User: The target is a Glyoxalase/Bleomycin resistance protein/Dioxygenase superfamily protein from Bacteroidota: MTINHLNLPVSNVAEATTFFESHFDFKCLETKGDNMIAVLRNPADFTLVLMSSKMNRNENTTYPDAFHIGFILDSTEKVNETFSKLKAGGIQLEREPQKIRDSFGFYFYFGELFIEVAHYLD

The starting design is a 70-residue minibinder: NKEEEDNEEFMDLFQQLIIDFLYGGSIEDMVNYLERMKKIASKRPATEQEKILLKLAEELVEDLKEEANQ

Backbone model:
Amino acid sequence: MTINHLNLPVSNVAEATTFFESHFDFKCLETKGDNMIAVLRNPADFTLVLMSSKMNRNENTTYPDAFHIGFILDSTEKVNETFSKLKAGGIQLEREPQKIRDSFGFYFYFGELFIEVAHYLD
Amino acid sequence: NKEEEDNEEFMDLFQQLIIDFLYGGSIEDMVNYLERMKKIASKRPATEQEKILLKLAEELVEDLKEEANQ
Repeated sequence: MTINHLNLPVSNVAEATTFFESHFDFKCLETKGDNMIAVLRNPADFTLVLMSSKMNRNENTTYPDAFHIGFILDSTEKVNETFSKLKAGGIQLEREPQKIRDSFGFYFYFGELFIEVAHYLD
Repeated sequence: NKEEEDNEEFMDLFQQLIIDFLYGGSIEDMVNYLERMKKIASKRPATEQEKILLKLAEELVEDLKEEANQ
């Protein structure tokens, strides 16, 4: 059993679509309502639905304090490659990938969205 | 109050419509949700959010109707 999809409110759907396509191997399958909704899918057949925060009941653009999403990669090399590519793409990255307990990785913000990129060590 | 209750119902209907659109609900149910949203929004001047969400909801229903005819 796996999580199959995520509906993710974002403050800017077009910008988030480009971000996930550029850095996390998603492809945009369709958009609706002049970028109010974008349906993205990755090679693992996971569906990410980006939804404008304008659809939120109170139009909030922030997430609960602990909210984040994580990408688990196959190796420390892939983690370092992802970090370098994000940095080259202009993403603010304050800390290099590092070992934290049983993982090797880093965290960063894309707008208000907190994102983890890691590889689980054995 | 009645305006807050109407807004809550409008947003509940919109969320139901979105779920049906994304995950295979019936077009008939979505049309029902849309008509009820319109009725609520006609009681008083629609907010800017309500105008935006109505426009989106109408587009989604029409897109599914066109797909059903292919």

Where do they meet?

Model: Binder helix 1 runs from target R57, in a loop, past helical M55 to strand residues H5, N7 and V49. Helix 3 also meets target M55, along with K32, G33, M36 and the backbone of K54 and N56. All structures and outcomes here are predicted rather than measured.

User: What does F14→L do in helix 1?

Model: The variant ranks lower. F14 rests against target M55, whereas the smaller leucine finds no steady contact, and binder Q15 loses its hydrogen bond to the M55 backbone. The starting design remains the parent sequence, on which further substitutions are made.

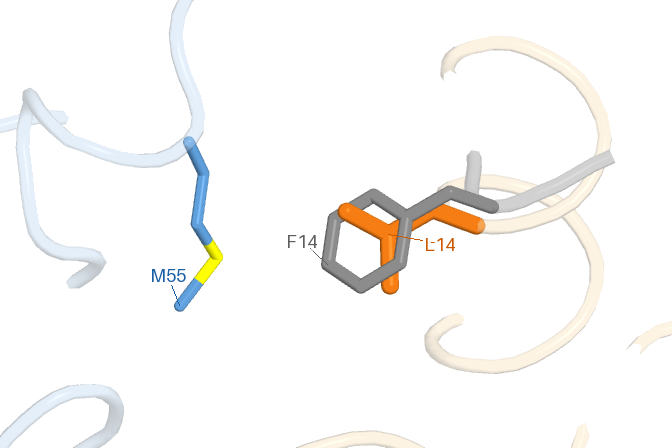
F14→L beside target M55, with the old side chain gray, the new one orange and target residues blue. Here and below, any dashes link polar atoms that lie close in one sampled model; the text counts only contacts that most of the models share.

User: And E8→N, in the same helix?

Model: It ranks about level, so E8 stays. A salt bridge to target R57 gives way to hydrogen bonding with that residue, including through the backbone, apparently an even trade.

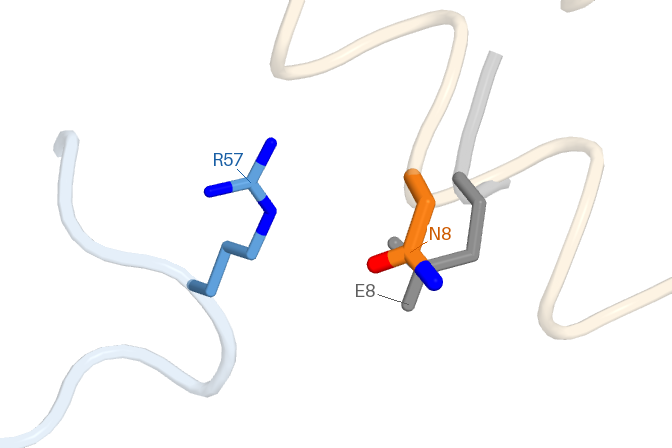
E8→N beside target R57.

User: What about F14→Q/Y23→L/Q49→N?

Model: The modelled interface deteriorates sharply. L23 loses tyrosine's contacts with target H5 and N7. In helix 3, the shorter N49 reaches the backbone of target K54 but no longer N56. Q14 hydrogen-bonds to the target M55 backbone while Q15 lets go of it. No single substitution can be blamed.

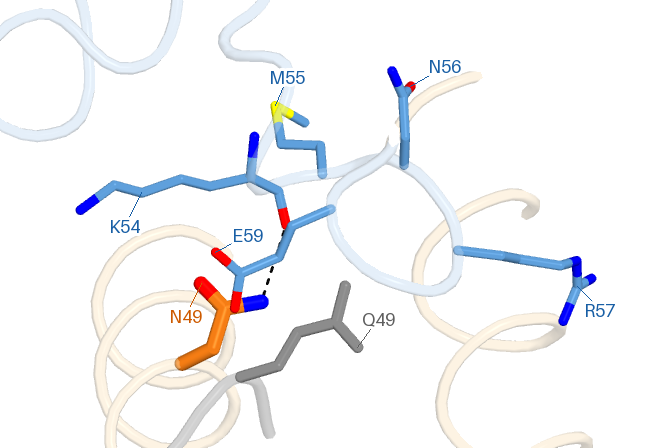
Q49→N with target K54, N56 and E59.

User: How does I18→V/L53→A/L56→Y fare?

Model: It scores far below the parent sequence. Binder L53 and L56 normally cover target M55, with I18 grazing I37 and M51. Reshaping this hydrophobic patch may spoil the fit, but the variant cannot be placed reliably, so its contacts are unknown.

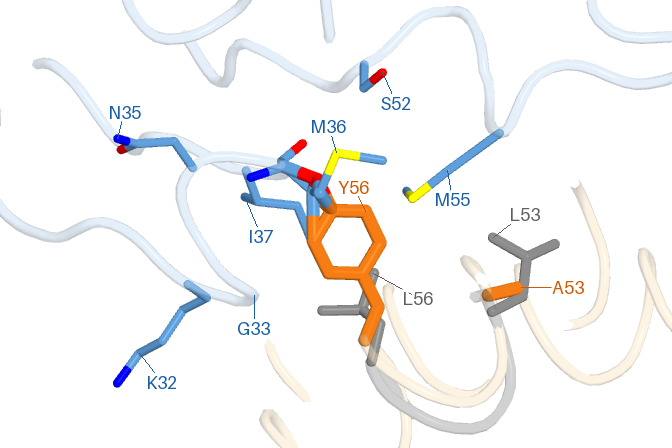
L56→Y and L53→A near target M36, I37 and M55.

User: And I18→T alone?

Model: The ranking hardly moves, and I18 stays. Both side chains only skim target I37 and M51, with threonine also brushing M55. Binder Q15 loses its backbone hydrogen bond at no evident cost.

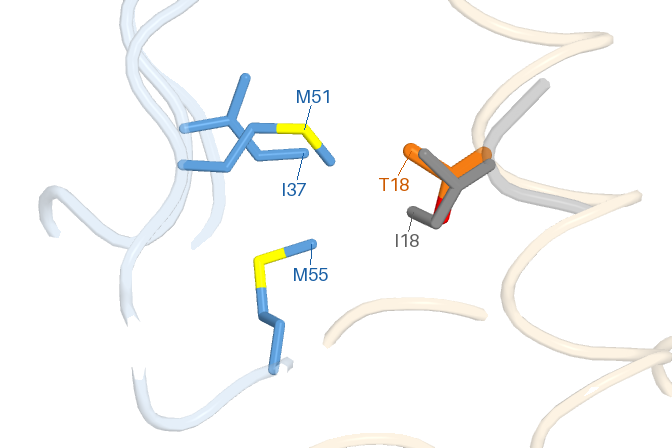
I18→T near target I37, M51 and M55.

User: What happens with N7→Y/F14→L/I19→N, all in helix 1?

Model: The modelled interface improves, and this becomes the parent sequence. Binder N7 has no steady partner, but Y7 lies against target R57 and hydrogen-bonds to the N58 backbone. L14 and N19 make only glancing contact, while binder I18 settles against target I37 and M51. Tyrosine's reach is a plausible explanation, though its effect is not isolated.

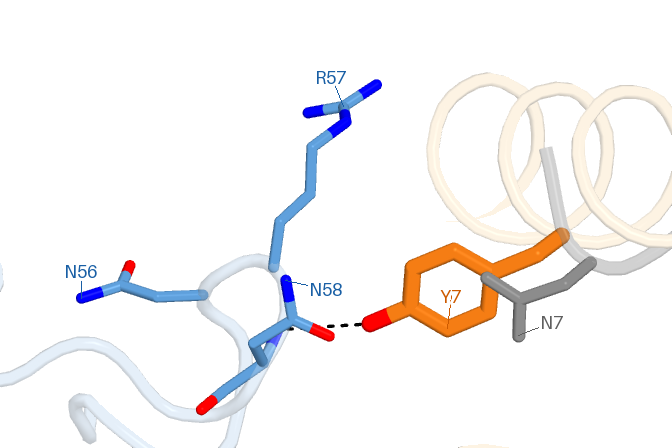
Binder N7→Y with target N56, R57 and N58.

User: What of Y23→Q?

Model: It is predicted to bind more weakly. Y23 leans on target H5 and hydrogen-bonds to target N7, and glutamine holds neither contact. The rigid ring probably both supplies surface and positions the hydroxyl.

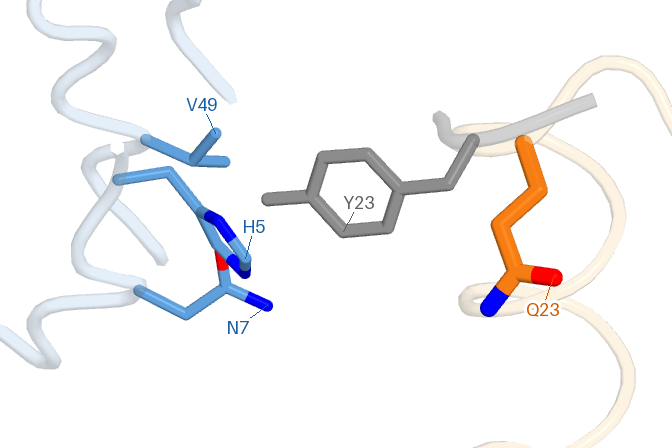
Y23→Q with target H5, N7 and V49.

User: And E8→W/L14→F/L53→Y?

Model: This ranks far lower. W8 touches target R57 but cannot form the salt bridge. F14 and Y53 contact target M55, and Y53 bonds to the K54 backbone, while binder Q49 loses its bonds to K54 and N56. The added bulk may displace Q49.

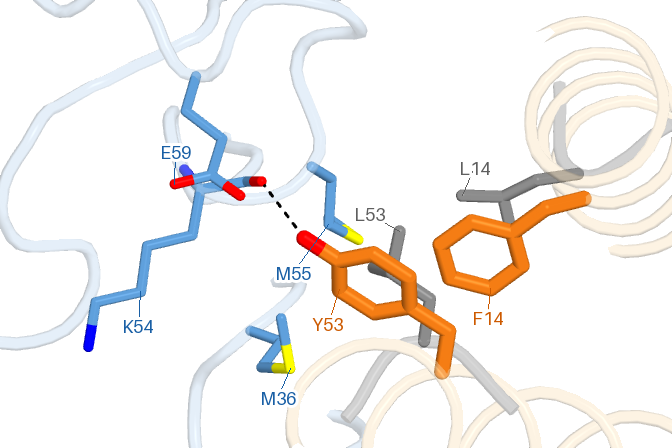
L53→Y and L14→F near target M36, K54 and M55.

User: Does S42→G in helix 2 change anything?

Model: It scores about the same and is not kept. Neither residue has a steady target contact, although binder N19 gains a hydrogen bond to target N7.

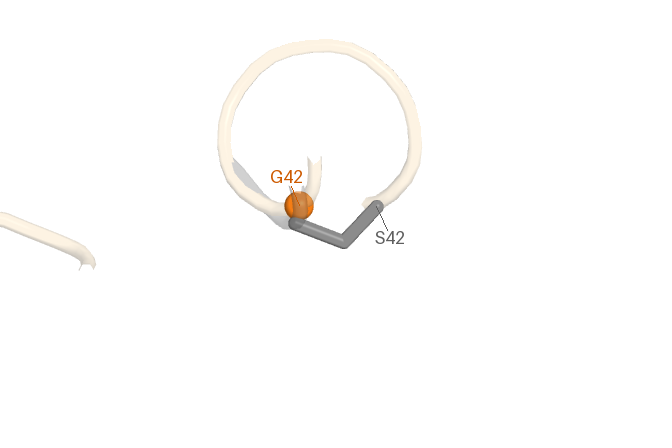
S42→G, with no target residue close enough to draw.

User: How does I18→T do on this parent sequence?

Model: It ranks higher and is carried forward. Isoleucine contacts target I37 and M51, while threonine keeps only M51, so the contacts do not explain the gain. The same substitution is neutral in the starting design, which suggests that its neighbours matter.

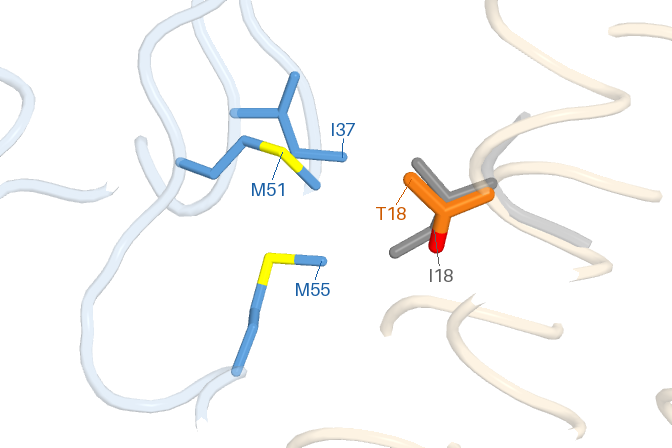
I18→T beside target I37, M51 and M55.

User: And E8→N, now with Y7 and T18 present?

Model: Predicted binding is essentially unchanged, so E8 stays. Hydrogen bonds to target R57 again seem to compensate for what glutamate supplies, here packing as well as a salt bridge.

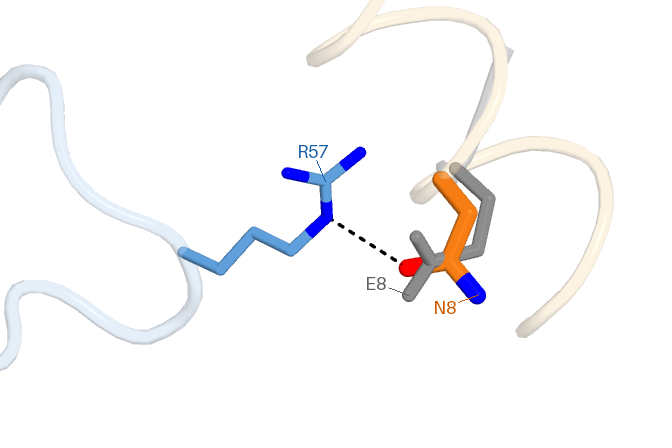
E8→N next to target R57.

User: What does L53→I/L56→V/D63→E do in helix 3?

Model: The modelled interface deteriorates. I53 still meets target M55, but the shorter V56 loses target I37. E63 keeps the salt bridge to target K32 while approaching the like-charged E30. Poorer packing and repulsion could each contribute.

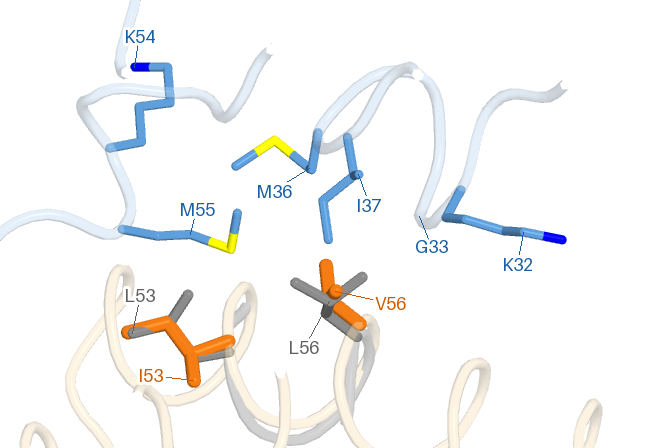
L56→V and L53→I near target M36, I37 and M55.

User: How about E8→N/L14→V/K55→A?

Model: The variant scores above the parent sequence and replaces it. N8 swaps the salt bridge for hydrogen bonds to target R57, V14 draws back from target M55, and binder Q15 regains its bond to the M55 backbone. Binder position 55, in helix 3, has no steady contact either way. Since E8→N alone is neutral, the gain probably involves the other substitutions or the combination.

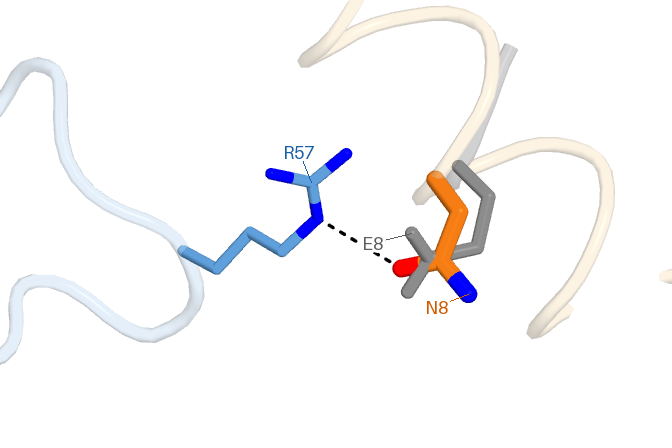
E8→N with target R57.

User: What follows from Y7→F/N8→D/S42→G?

Model: Weaker binding is predicted. F7 stays against target R57 but lacks the hydroxyl that bonds to the N58 backbone. D8 forms a salt bridge with R57 in place of asparagine's hydrogen bonds. S42→G is neutral alone in an earlier parent sequence, so suspicion falls on the helix 1 changes.

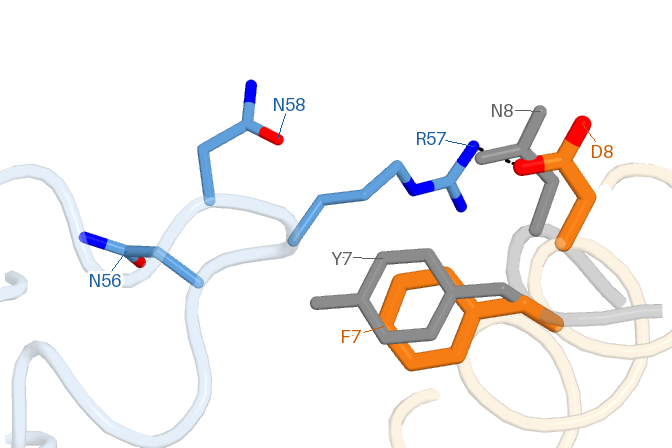
Y7→F and N8→D with target N56, R57 and N58.

User: And N8→D/Q15→S/Q49→K?

Model: It ranks lower. D8 pairs with target R57, but the short S15 misses the M55 backbone, and K49 keeps the bond to target N56 while losing K54 and E59. Binder Y7 also shifts its bond from target N58 to R57. Glutamine's long, neutral amide may suit this stretch of backbone better.

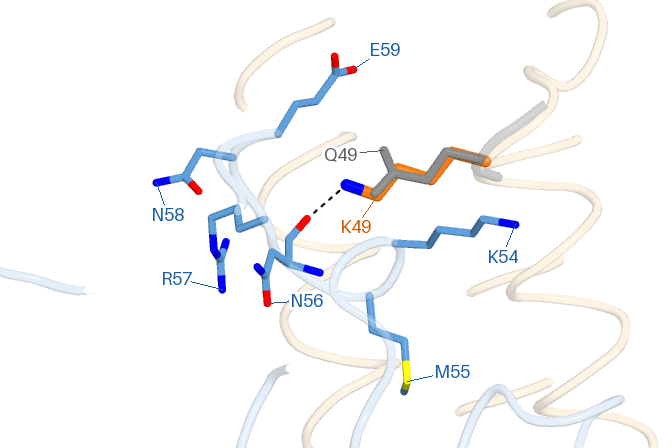
Q49→K with target K54, N56 and E59.

User: What does M11→W do in helix 1?

Model: It is predicted to bind much more weakly. Like methionine, tryptophan contacts target M55, N56 and R57, but binder Y7, N8 and Q15 all lose hydrogen bonds involving backbone. The bulky ring probably disturbs a fit that flexible methionine allows.

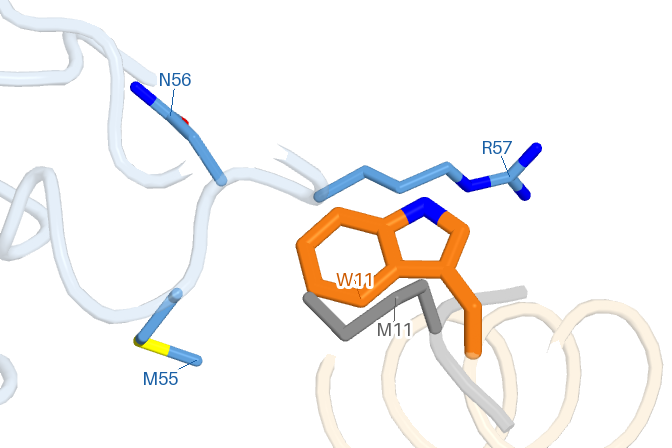
M11→W against target M55, N56 and R57.

User: And L53→M/E59→M/L60→Y in helix 3?

Model: This scores far below the parent sequence. M53 retains target M55, but binder M59 merely touches target G33 where glutamate bonds to its backbone. Y60 meets target I37 instead of K32, and binder L56 loses K32 and M36. The substitutions' separate effects are unresolved.

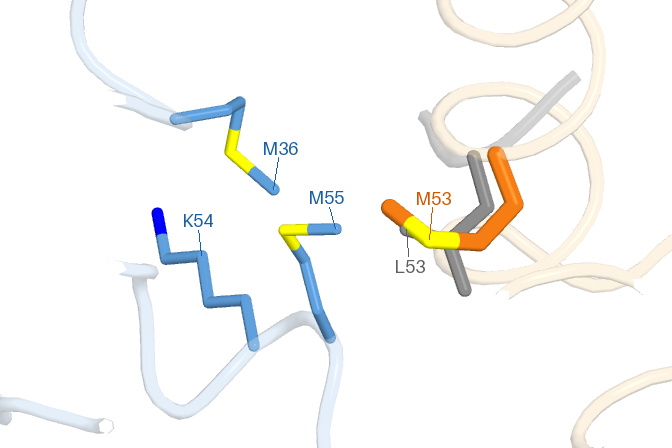
L53→M near target M36, K54 and M55.

User: What about L56→H alone?

Model: The modelled interface deteriorates greatly. Histidine keeps leucine's contacts with target M36, I37 and M55 but loses K32. A polar ring is probably a poor match for these hydrophobic side chains, even when it touches them.

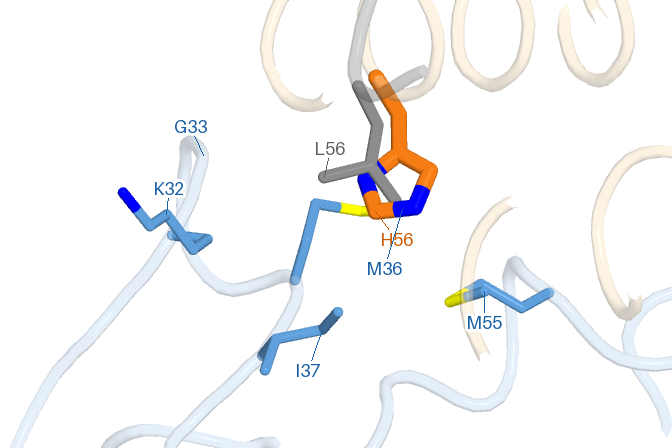
L56→H among target K32, M36, I37 and M55.

User: How does L56→F/L60→M/D63→E compare?

Model: It ranks lower. F56 gains target G33 but gives up M55, and binder E59 loses its bond to the G33 backbone. M60 and E63 still engage target K32. Shape may matter at position 56 as well as hydrophobicity, though the accompanying substitutions leave that uncertain.

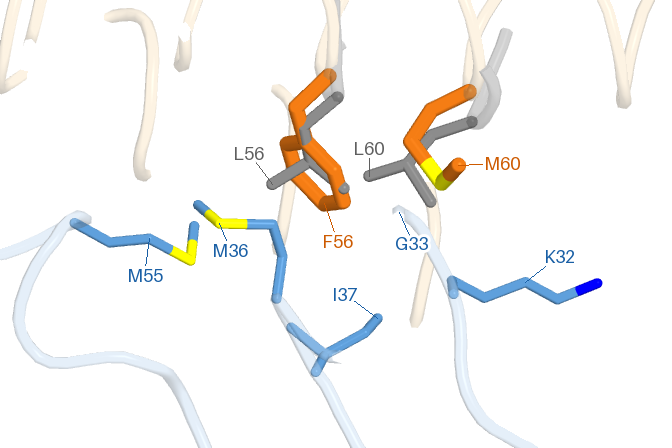
L56→F and L60→M near target K32, G33 and M55.

User: Which design comes out best overall?

Model: The one carrying N7→Y/E8→N/F14→V/I18→T/I19→N/K55→A ranks far higher than the start, with a confidently predicted interface. Its sequence is: NKEEEDYNEFMDLVQQLTNDFLYGGSIEDMVNYLERMKKIASKRPATEQEKILLALAEELVEDLKEEANQ

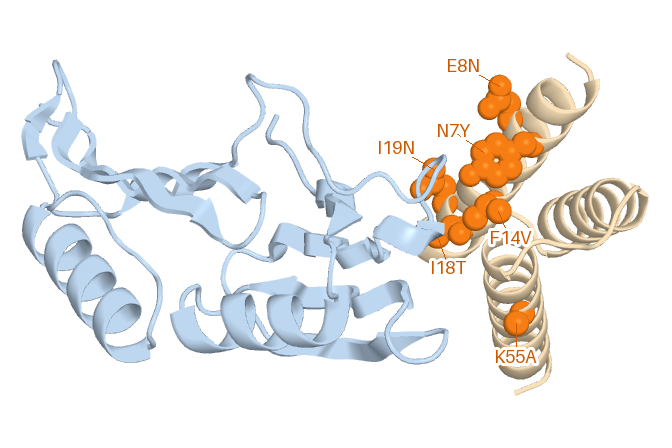
The final complex, with the target pale blue, the binder pale orange and side chains that differ from the start as orange spheres.

User: What does this target want from a binder?

Model: The predictions favor aliphatic side chains around target M36, I37 and M55, supplied by binder M11, I52, L53 and L56. Nearby, they favor modestly sized V14 and T18, whose value appears to depend on their neighbours.

Around that patch they favor hydrogen bonds to target backbone: binder Y7 to N58, Q15 to M55, Q49 to K54 and N56, and E59 to G33. Target R57 takes hydrogen bonds from binder N8 and a salt bridge from D12, while target K32 is met by F21, L60 and acidic D63. On the strands, binder L22 covers target V49, Y23 lies against H5, and both Y23 and N19 bond to target N7.

The clearest things to avoid, from single substitutions, are bulky tryptophan at binder position 11, polar histidine at 56 and glutamine in place of Y23. Combined substitutions also argue, less directly, against replacing Y7, Q15 or Q49, or reshaping the leucines at 53, 56 and 60.